How do you grip a surface that is partly greasy, partly charged and partly backbone? This site on a DUF2188 domain-containing protein from Alphaproteobacteria combines a largely hydrophobic helix, a neighbouring strand and an acidic loop. Our binder is an antibody Fv, with each chain numbered sequentially. All structures and binding effects here are predictions, and experiments might disagree.

Target: MTARYMVGIKTNGKTSSVTVDAEDALIAALKAKQMNPAAAITYVRKHNVRGDRRHPHLEVSRDEPASTRRR

Starting antibody: VH: QVQLVQSGAEVKKPGASVKVSCKAFGYTFTFQFIHWVRQAPGQGLEWVGWIFTEDGISKYAQKFQGRVTMTRDTSISTAYMELSRLRSDDTAVYYCARIDFSPGAIAFDVWGQGTMVTVSS VL: DIQMTQSPSSVSASVGDRVTIACRASQDISFYLNWYQQRPGKAPQLLIYAASYLQSGVPSRFSGSGSGTDFTLTINSLQPEDFATYYCQQLKGAAVTFGGGTKLEIK

Backbone model:
């Protein structure tokens, strides 16, 4: 069973986040690290799927992008 | 200066439970994965599971499912592992360790000193 | 689960020797392989992360190599403090697994 996670990353002093689907928070952190090997992981939170109504999450994850399916 | 400090040695009889504590010093305890790893005398390292300190959600190795409970108390920066229905082959040193996600790293960079748990009749 | 096979299980060597320890993963773990040193009576300590990067404070006589499934730890010019047990460990799969360990003993 997977959930969507927002994973905080920091690269060269700049903070940002990525969204991944994962079975748990550790796997989410590992996936984010794999996509961004030079980044430090700063937090992992379960993502509110309805949290971004105007800027749907686009992620590097292998799941289909929910936010872009209508465009 | 970054440390994990564990509770002292325990001697238990078969069928009892043990609860080991792991207190963090010198860093922010939230948003951390605290892993538990055990080592029977003369044996290798065996992963028991982890707890995520932010939400208290845990994952256990299949071998321990149903016998182990991991909890934490963020107000005192402490994680706990409780193992129930102890048997003699649970005799081991139990370590806590944190995972490091710094650039380039995914590793246990800080370990507790270990807690000896002896299960004997 | 990903099994980690470590060899040899023990090795006897002298101060000044070069020692190589092997670790093989049952499936591709890319670079997500760590090495730990455990001195007698002590907790494990991180030695090498991401297959080849030395942890802060680790002497340059230690080196790691490999990717995918086959990894090695090399210790150049052994010192007395290097006589310990060494473990590889993967952190790519859902369950954390360790190699069986390699005990490095004084000849």
């Amino acid at each position: 069973m997977t959930a969507r996670y927002m994973v905080g990353i920091k690269t060269n002093g700049k903070t940002s986040s990525v969204t991944v689907d994962a079975e748990d928070a550790l796997i989410a952190a590992l996936k984010a690290k794999q996509m961004n090997p030079a980044a430090a992981i700063t937090y992992v939170r379960k993502h509110n799927v309805r949290g971004d109504r105007r800027h749907p999450h686009l992620e590097v994850s292998r799941d289909e992008p929910a936010s872009t399916r209508r465009r | 200066q970054v440390q994990l400090v564990q509770s002292g040695a325990e001697v238990k009889k078969p069928g009892a439970s043990v609860k080991v504590s792991c207190k963090a010093f010198g860093y922010t305890f939230t948003f951390q994965f605290i892993h538990w790893v055990r080592q029977a005398p003369g044996q290798g390292l065996e992963w028991v599971g982890w707890i995520f300190t932010e939400d208290g959600i845990s994952k256990y190795a299949q071998k321990f499912q149903g016998r182990v409970t991991m909890t934490r108390d963020t107000s005192i920066s402490t994680a706990y592992m409780e193992l129930s229905r102890l048997r003699s082959d649970d005799t081991a040193v139990y370590y806590c360790a944190r995972i490091d996600f710094s650039p380039g790293a995914i590793a246990f960079d800080v370990w507790g000193q270990g807690t000896m748990v002896t299960v004997s009749s | 689960d990903i099994q980690m096979t470590q060899s040899p299980s023990s090795v006897s060597a002298s101060v000044g020797d070069r020692v190589t320890i092997a670790c093989r993963a049952s499936q591709d773990i890319s670079f997500y392989l760590n090495w730990y040193q455990q001195r007698p009576g002590k907790a494990p300590q991180l030695l090498i992360y991401a297959a080849s990067y030395l942890q802060s404070g680790v002497p340059s006589r230690f080196s790691g190599s490999g990717s995918g499934t086959d990894f090695t730890l090399t210790i150049n010019s052994l010192q007395p403090e290097d006589f310990a047990t060494y473990y590889c460990q993967q952190l790519k799969g859902a369950a954390v697994t360790f190699g069986g360990g390699t005990k490095l003993e004084i000849k």

Each mutant is built on the best design so far, the incumbent, and compared with it.

## Two small residues

Problem: Heavy-chain Thr53 makes no steady contact, and light-chain Gly93 grazes target Leu30. What is the expected effect of T53I plus G93S?

Solution: Essentially none, so neither swap is kept. The pose shifts, but both positions remain marginal to the interface, which probably explains the tie.

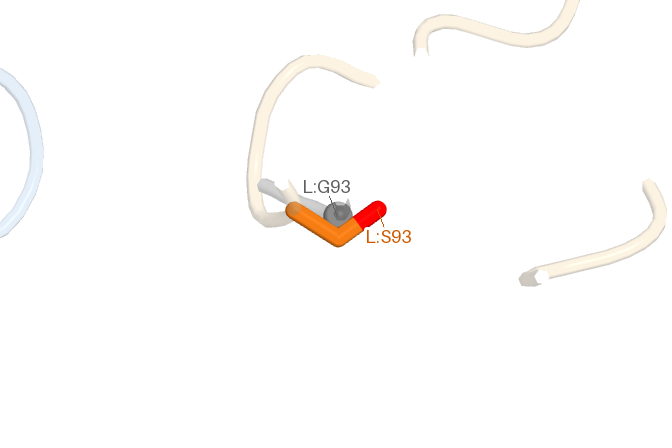
Light-chain G93S, with old side chains gray, new ones orange and target residues blue throughout, though none is near enough to appear here. In every panel, a dashed line is a polar contact in that particular model; the description keeps to bonds found in a majority of the models.

## Rearranging charges

Problem: Heavy-chain Phe31 touches target Tyr43, heavy-chain Ile106 meets target Leu30 and Lys33, and light-chain Lys92 brushes target Leu30 and Gln34. Are F31E, I106D and K92L likely to make the antibody stickier?

Solution: No, it is predicted to be far less sticky. No reliable pose emerges. Burying an aspartate against greasy Leu30 could be costly, but the swaps are not separated.

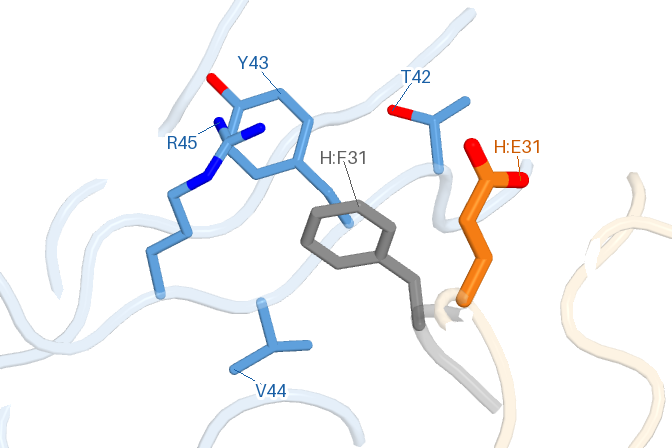
Heavy-chain F31E, overlaid on the earlier pose, near target Thr42, Tyr43 and Val44.

## An aromatic on each chain

Problem: Heavy-chain Phe101 nestles among target Leu26, Ala29, Leu30 and Ile41, its backbone hydrogen-bonding to Lys33 and Ile41. Light-chain Tyr32 touches target Gln34. Would F101I with Y32L strengthen binding?

Solution: No, modelled binding weakens. The pose is uncertain, though losing two rings plausibly leaves gaps.

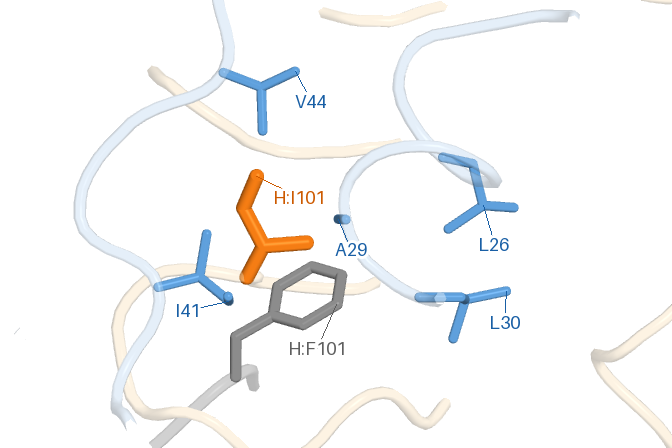
Heavy-chain F101I among target Leu26, Ala29, Leu30 and Ile41.

## Methionine and tryptophan

Problem: Heavy-chain Phe52 rests on target Ala25 and Val44, while heavy-chain Phe101 spans helix and strand. True or false: F52M with F101W would cost some binding.

Solution: False; predicted binding holds about level, and the incumbent stays. Met52 only skims Val44, but Trp101 preserves the phenylalanine's contacts, suggesting room for a larger aromatic.

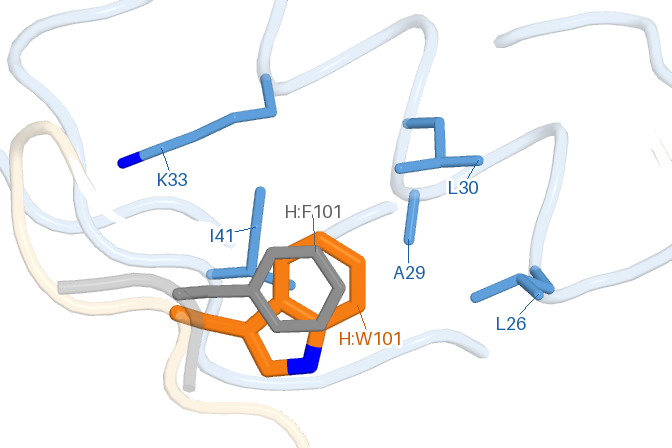
Heavy-chain F101W, with the old binder overlaid on the new pose, beside target Leu26, Leu30, Lys33 and Ile41.

## A pair of isoleucines

Problem: Heavy-chain Phe101 and light-chain Leu91 both lean on target Leu30. Would F101I with L91I be worth keeping?

Solution: No, computed binding declines sharply, leaving no trustworthy pose. Isoleucine branches close to the backbone and may fit poorly at either position.

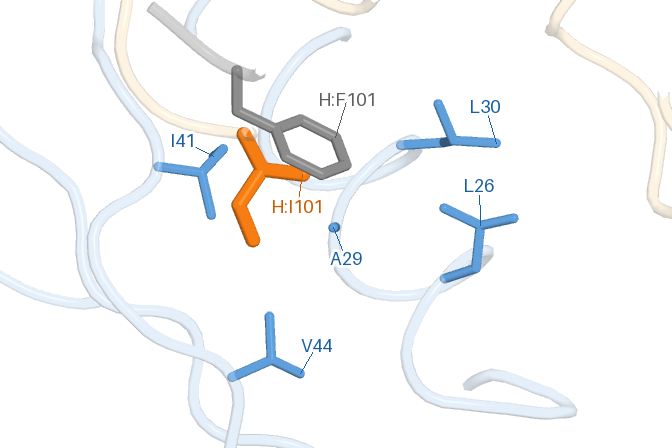
Heavy-chain F101I, overlaid on the earlier pose, near target Leu26, Ala29, Leu30 and Ile41.

## Along the helix

Problem: Heavy-chain Ile106 contacts target Leu30 and Lys33, while light-chain Lys92 just reaches target Leu30 and Gln34. What should we expect from I106L with K92Y?

Solution: Enhanced predicted binding, making this the new incumbent. In a shifted pose, Leu106 holds Leu30 and Tyr92 settles against Gln34. The ring may offer a better packing surface than flexible lysine, though either swap could be responsible.

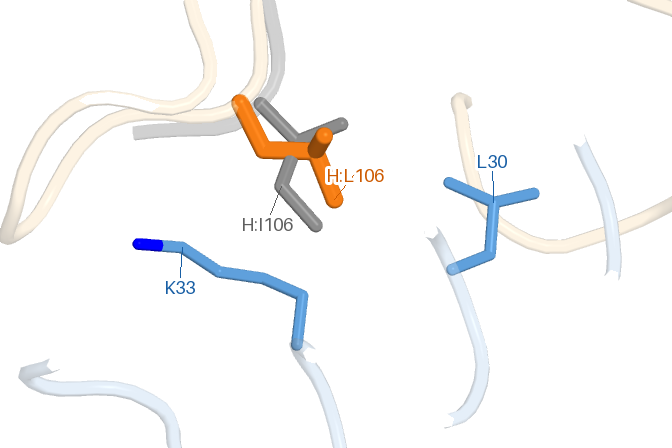
Heavy-chain I106L, with the old binder overlaid on the new pose, beside target Leu30 and Lys33.

## The first heavy-chain loop

Problem: Heavy-chain Thr28 has no lasting contact, while heavy-chain Phe33 covers target Ala25, Leu26 and Ala29. Are T28L and F33I likely to add stickiness?

Solution: No, the mutant is predicted to be much less sticky. Without a dependable pose, we can only suspect that isoleucine fails to cover the helix as the ring does.

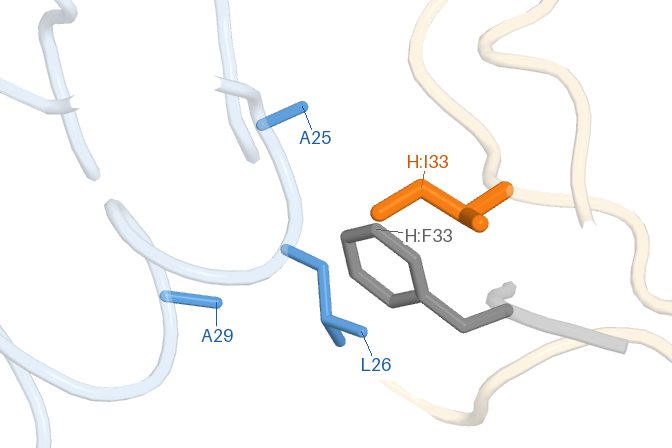
Heavy-chain F33I facing target Ala25, Leu26 and Ala29.

## Neighbouring alanines

Problem: Light-chain Ala94 touches target Ile27, and light-chain Ala95 has no steady partner. With A94R and A95P, would binding get stronger?

Solution: Yes, modelled binding strengthens, and both swaps carry forward. The pose shifts. Arg94 keeps Ile27 and forms salt bridges with target Glu23 and Asp24, while heavy-chain Lys59 loses its bridge to Asp24. Light-chain Phe31 now meets target Pro37, and light-chain Tyr92 gains a backbone hydrogen bond to target Gln34. Charge pairing may help, or Pro95, still without a steady contact, may stiffen the loop.

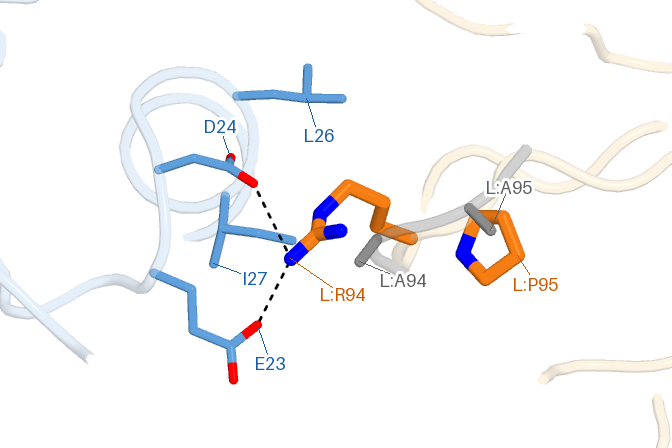
Light-chain A94R and A95P near target Glu23, Asp24 and Ile27.

## A hydroxyl and an isomer

Problem: Heavy-chain Phe33 lies against target Ala25, Leu26, Ala29 and Val44, and heavy-chain Leu106 against target Leu30 and Lys33. True or false: F33Y with L106I would sacrifice binding.

Solution: True, the predicted loss is large, and no convincing pose remains. Since the starting design accommodates Ile106, the likelier culprit is tyrosine's hydroxyl in a nonpolar patch.

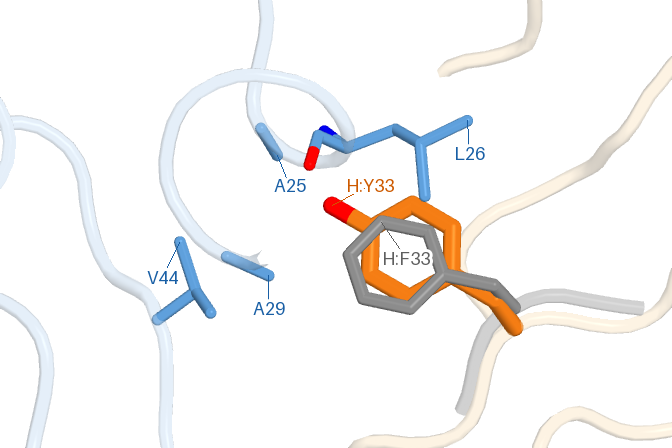
Heavy-chain F33Y, overlaid on the earlier pose, against target Ala25, Leu26, Ala29 and Val44.

## Small polar side chains

Problem: Heavy-chain Phe31 contacts target Tyr43 and Val44. Light-chain Gly93 grazes target Leu30, and light-chain Arg94 engages target Glu23, Asp24 and Ile27. Is heavy-chain F31N with light-chain G93S and R94S worth adopting?

Solution: Yes, predicted binding improves, and this mutant becomes the incumbent. Asn31 retains Tyr43 and hydrogen-bonds to Val44's backbone, a plausible contribution. Ser93 still only grazes Leu30. Ser94 keeps Ile27, and heavy-chain Lys59 regains its bridge to Asp24, perhaps compensating for the arginine.

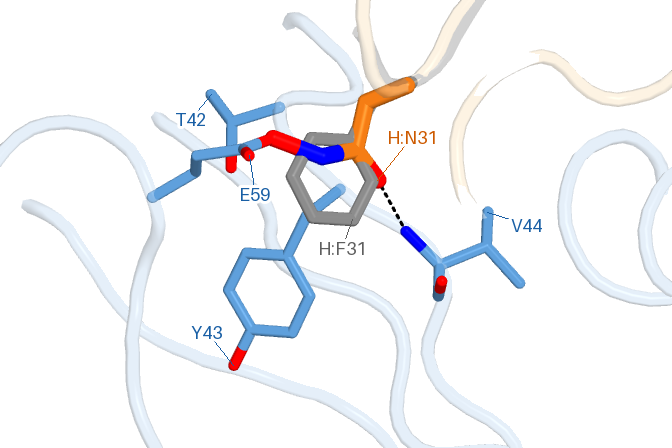
Heavy-chain F31N beside target Thr42, Tyr43 and Val44.

## The third heavy-chain loop

Problem: Heavy-chain Gly104 and Ala105 hydrogen-bond through their backbones to target Pro37 and Lys33, respectively. What is the expected effect of G104D with A105T?

Solution: Binding is expected to diminish greatly. Both bonds vanish, Asp104 merely brushes Lys33, and Thr105 has no stable contact. The loop's shape may depend on small residues here.

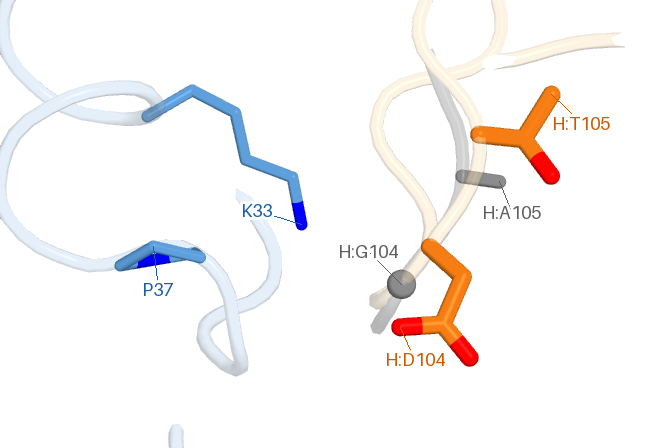
Heavy-chain G104D and A105T near target Lys33 and Pro37.

## Reshaping hydrophobic residues

Problem: Heavy-chain Phe101 now sits on target Ala29 and Ile41. Heavy-chain Ile99 skims target Leu26, and light-chain Leu91 skims target Leu30. Are I99L, F101I and L91I likely to make a stickier antibody?

Solution: No, a far less sticky one is predicted. Leu99 and Ile91 stay peripheral as the pose shifts. Ile101 keeps Ile41 and reaches target Tyr43 but loses the helix, while heavy-chain Phe33 loses target Ala29 and Val44. New hydrogen bonds elsewhere apparently cannot compensate.

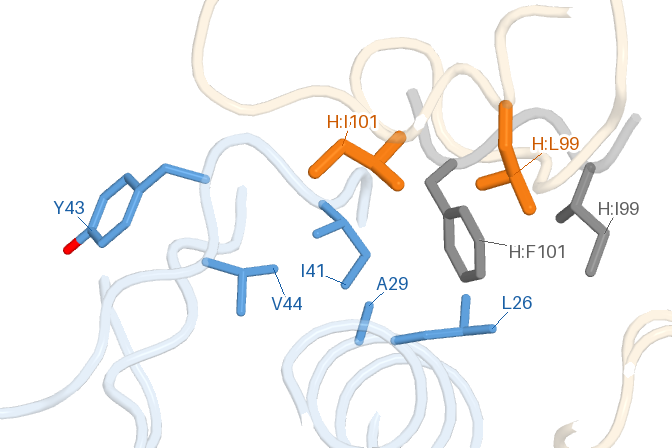
Heavy-chain F101I and I99L among target Leu26, Ala29, Ile41 and Tyr43.

## Two phenylalanines

Problem: Heavy-chain Phe101 bridges target Ala29 and Ile41, and light-chain Phe31 rests on target Pro37. Would heavy-chain F101I with light-chain F31N tighten binding?

Solution: No, computed binding weakens greatly. In the shifted pose, Ile101 touches only Ile41, without its backbone hydrogen bonds, and light-chain Asn31 leaves Pro37 to graze target Gln34. Either missing ring could matter.

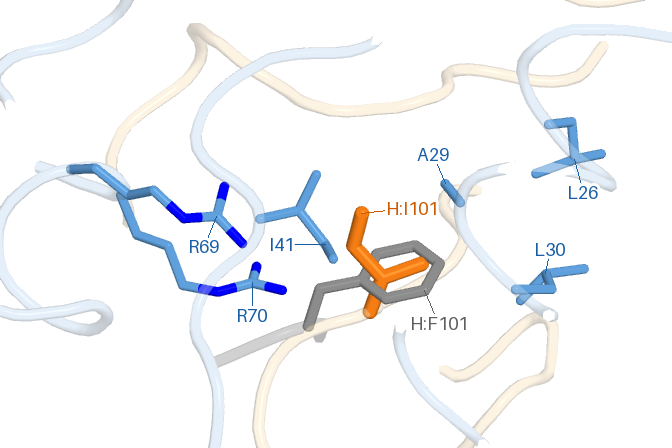
Heavy-chain F101I near target Leu26, Ala29, Leu30 and Ile41.

## Around the helix's end

Problem: Heavy-chain Gly104 hydrogen-bonds to target Pro37's backbone, and light-chain Tyr32 leans on target Gln34. True or false: G104D with Y32L would cost binding.

Solution: True, the predicted cost is steep. The pose moves, and Leu32 still reaches Gln34, but Asp104 loses contact and heavy-chain Ala105 loses its bond to target Lys33. That suggests, without proving, that the glycine matters.

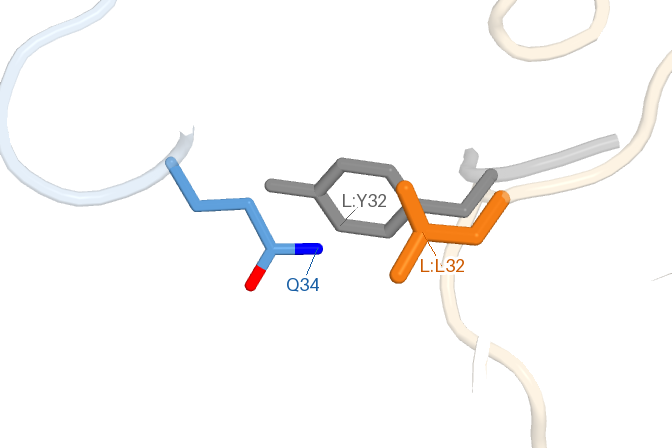
Light-chain Y32L, with the old binder overlaid on the new pose, beside target Gln34.

## The isoleucine pair in a new setting

Problem: Heavy-chain Phe101 contacts target Ala29, Lys33 and Ile41, while light-chain Leu91 hardly reaches target Leu30. Would F101I with L91I be worth keeping in this incumbent?

Solution: No, modelled binding falls steeply. Ile101 keeps Ala29 and Ile41, and Ile91 finds target Leu26, but the pose shifts and heavy-chain residues 101 and 102 lose their backbone hydrogen bonds. The ring may help position that backbone.

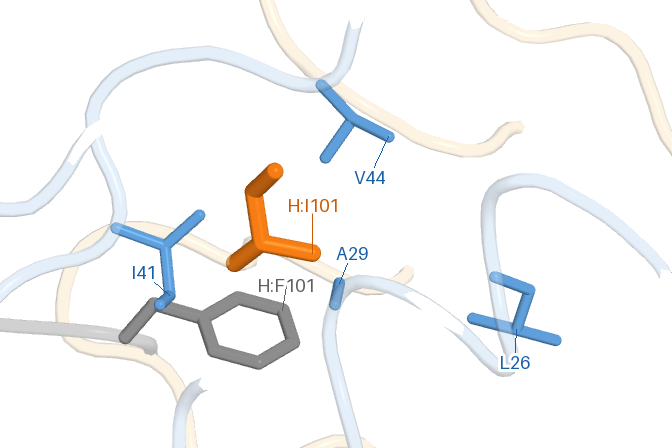
Heavy-chain F101I among target Leu26, Ala29, Ile41 and Val44.

## What this target wants

The best design carries heavy-chain F31N and I106L with light-chain K92Y, G93S, A94S and A95P. Its predicted binding is far better than the starting antibody's, with moderate confidence in the modelled interface.

Final antibody: VH: QVQLVQSGAEVKKPGASVKVSCKAFGYTFTNQFIHWVRQAPGQGLEWVGWIFTEDGISKYAQKFQGRVTMTRDTSISTAYMELSRLRSDDTAVYYCARIDFSPGALAFDVWGQGTMVTVSS VL: DIQMTQSPSSVSASVGDRVTIACRASQDISFYLNWYQQRPGKAPQLLIYAASYLQSGVPSRFSGSGSGTDFTLTINSLQPEDFATYYCQQLYSSPVTFGGGTKLEIK

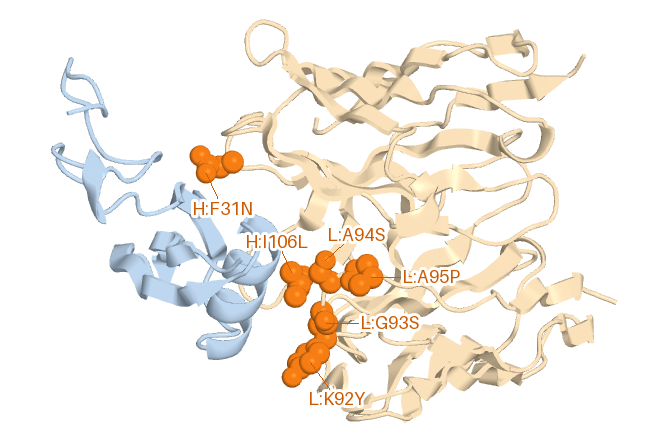
The final complex, with the target pale blue, the binder pale orange and changed side chains as orange spheres.

The predictions favor an aromatic heavy-chain core against the target's helix and strand: Phe33 and a ring at 101, whether phenylalanine or tryptophan, alongside Trp50 and Phe52. They also favor small heavy-chain residues at 104 and 105, whose backbones reach target Pro37 and Lys33, and a hydrophobic one at 106.

Around that core, the favored combination has heavy-chain Asn31 bonding to the target strand, heavy-chain Lys59 pairing with target Asp24, and light-chain Tyr32 and Tyr92 against target Gln34, in a light chain that also carries Pro95.

Because the swaps come in groups, individual blame remains an inference. Still, the predictions argue against isoleucine at heavy-chain 33 or 101, tyrosine at heavy-chain 33, and aspartate at heavy-chain 104 or 106.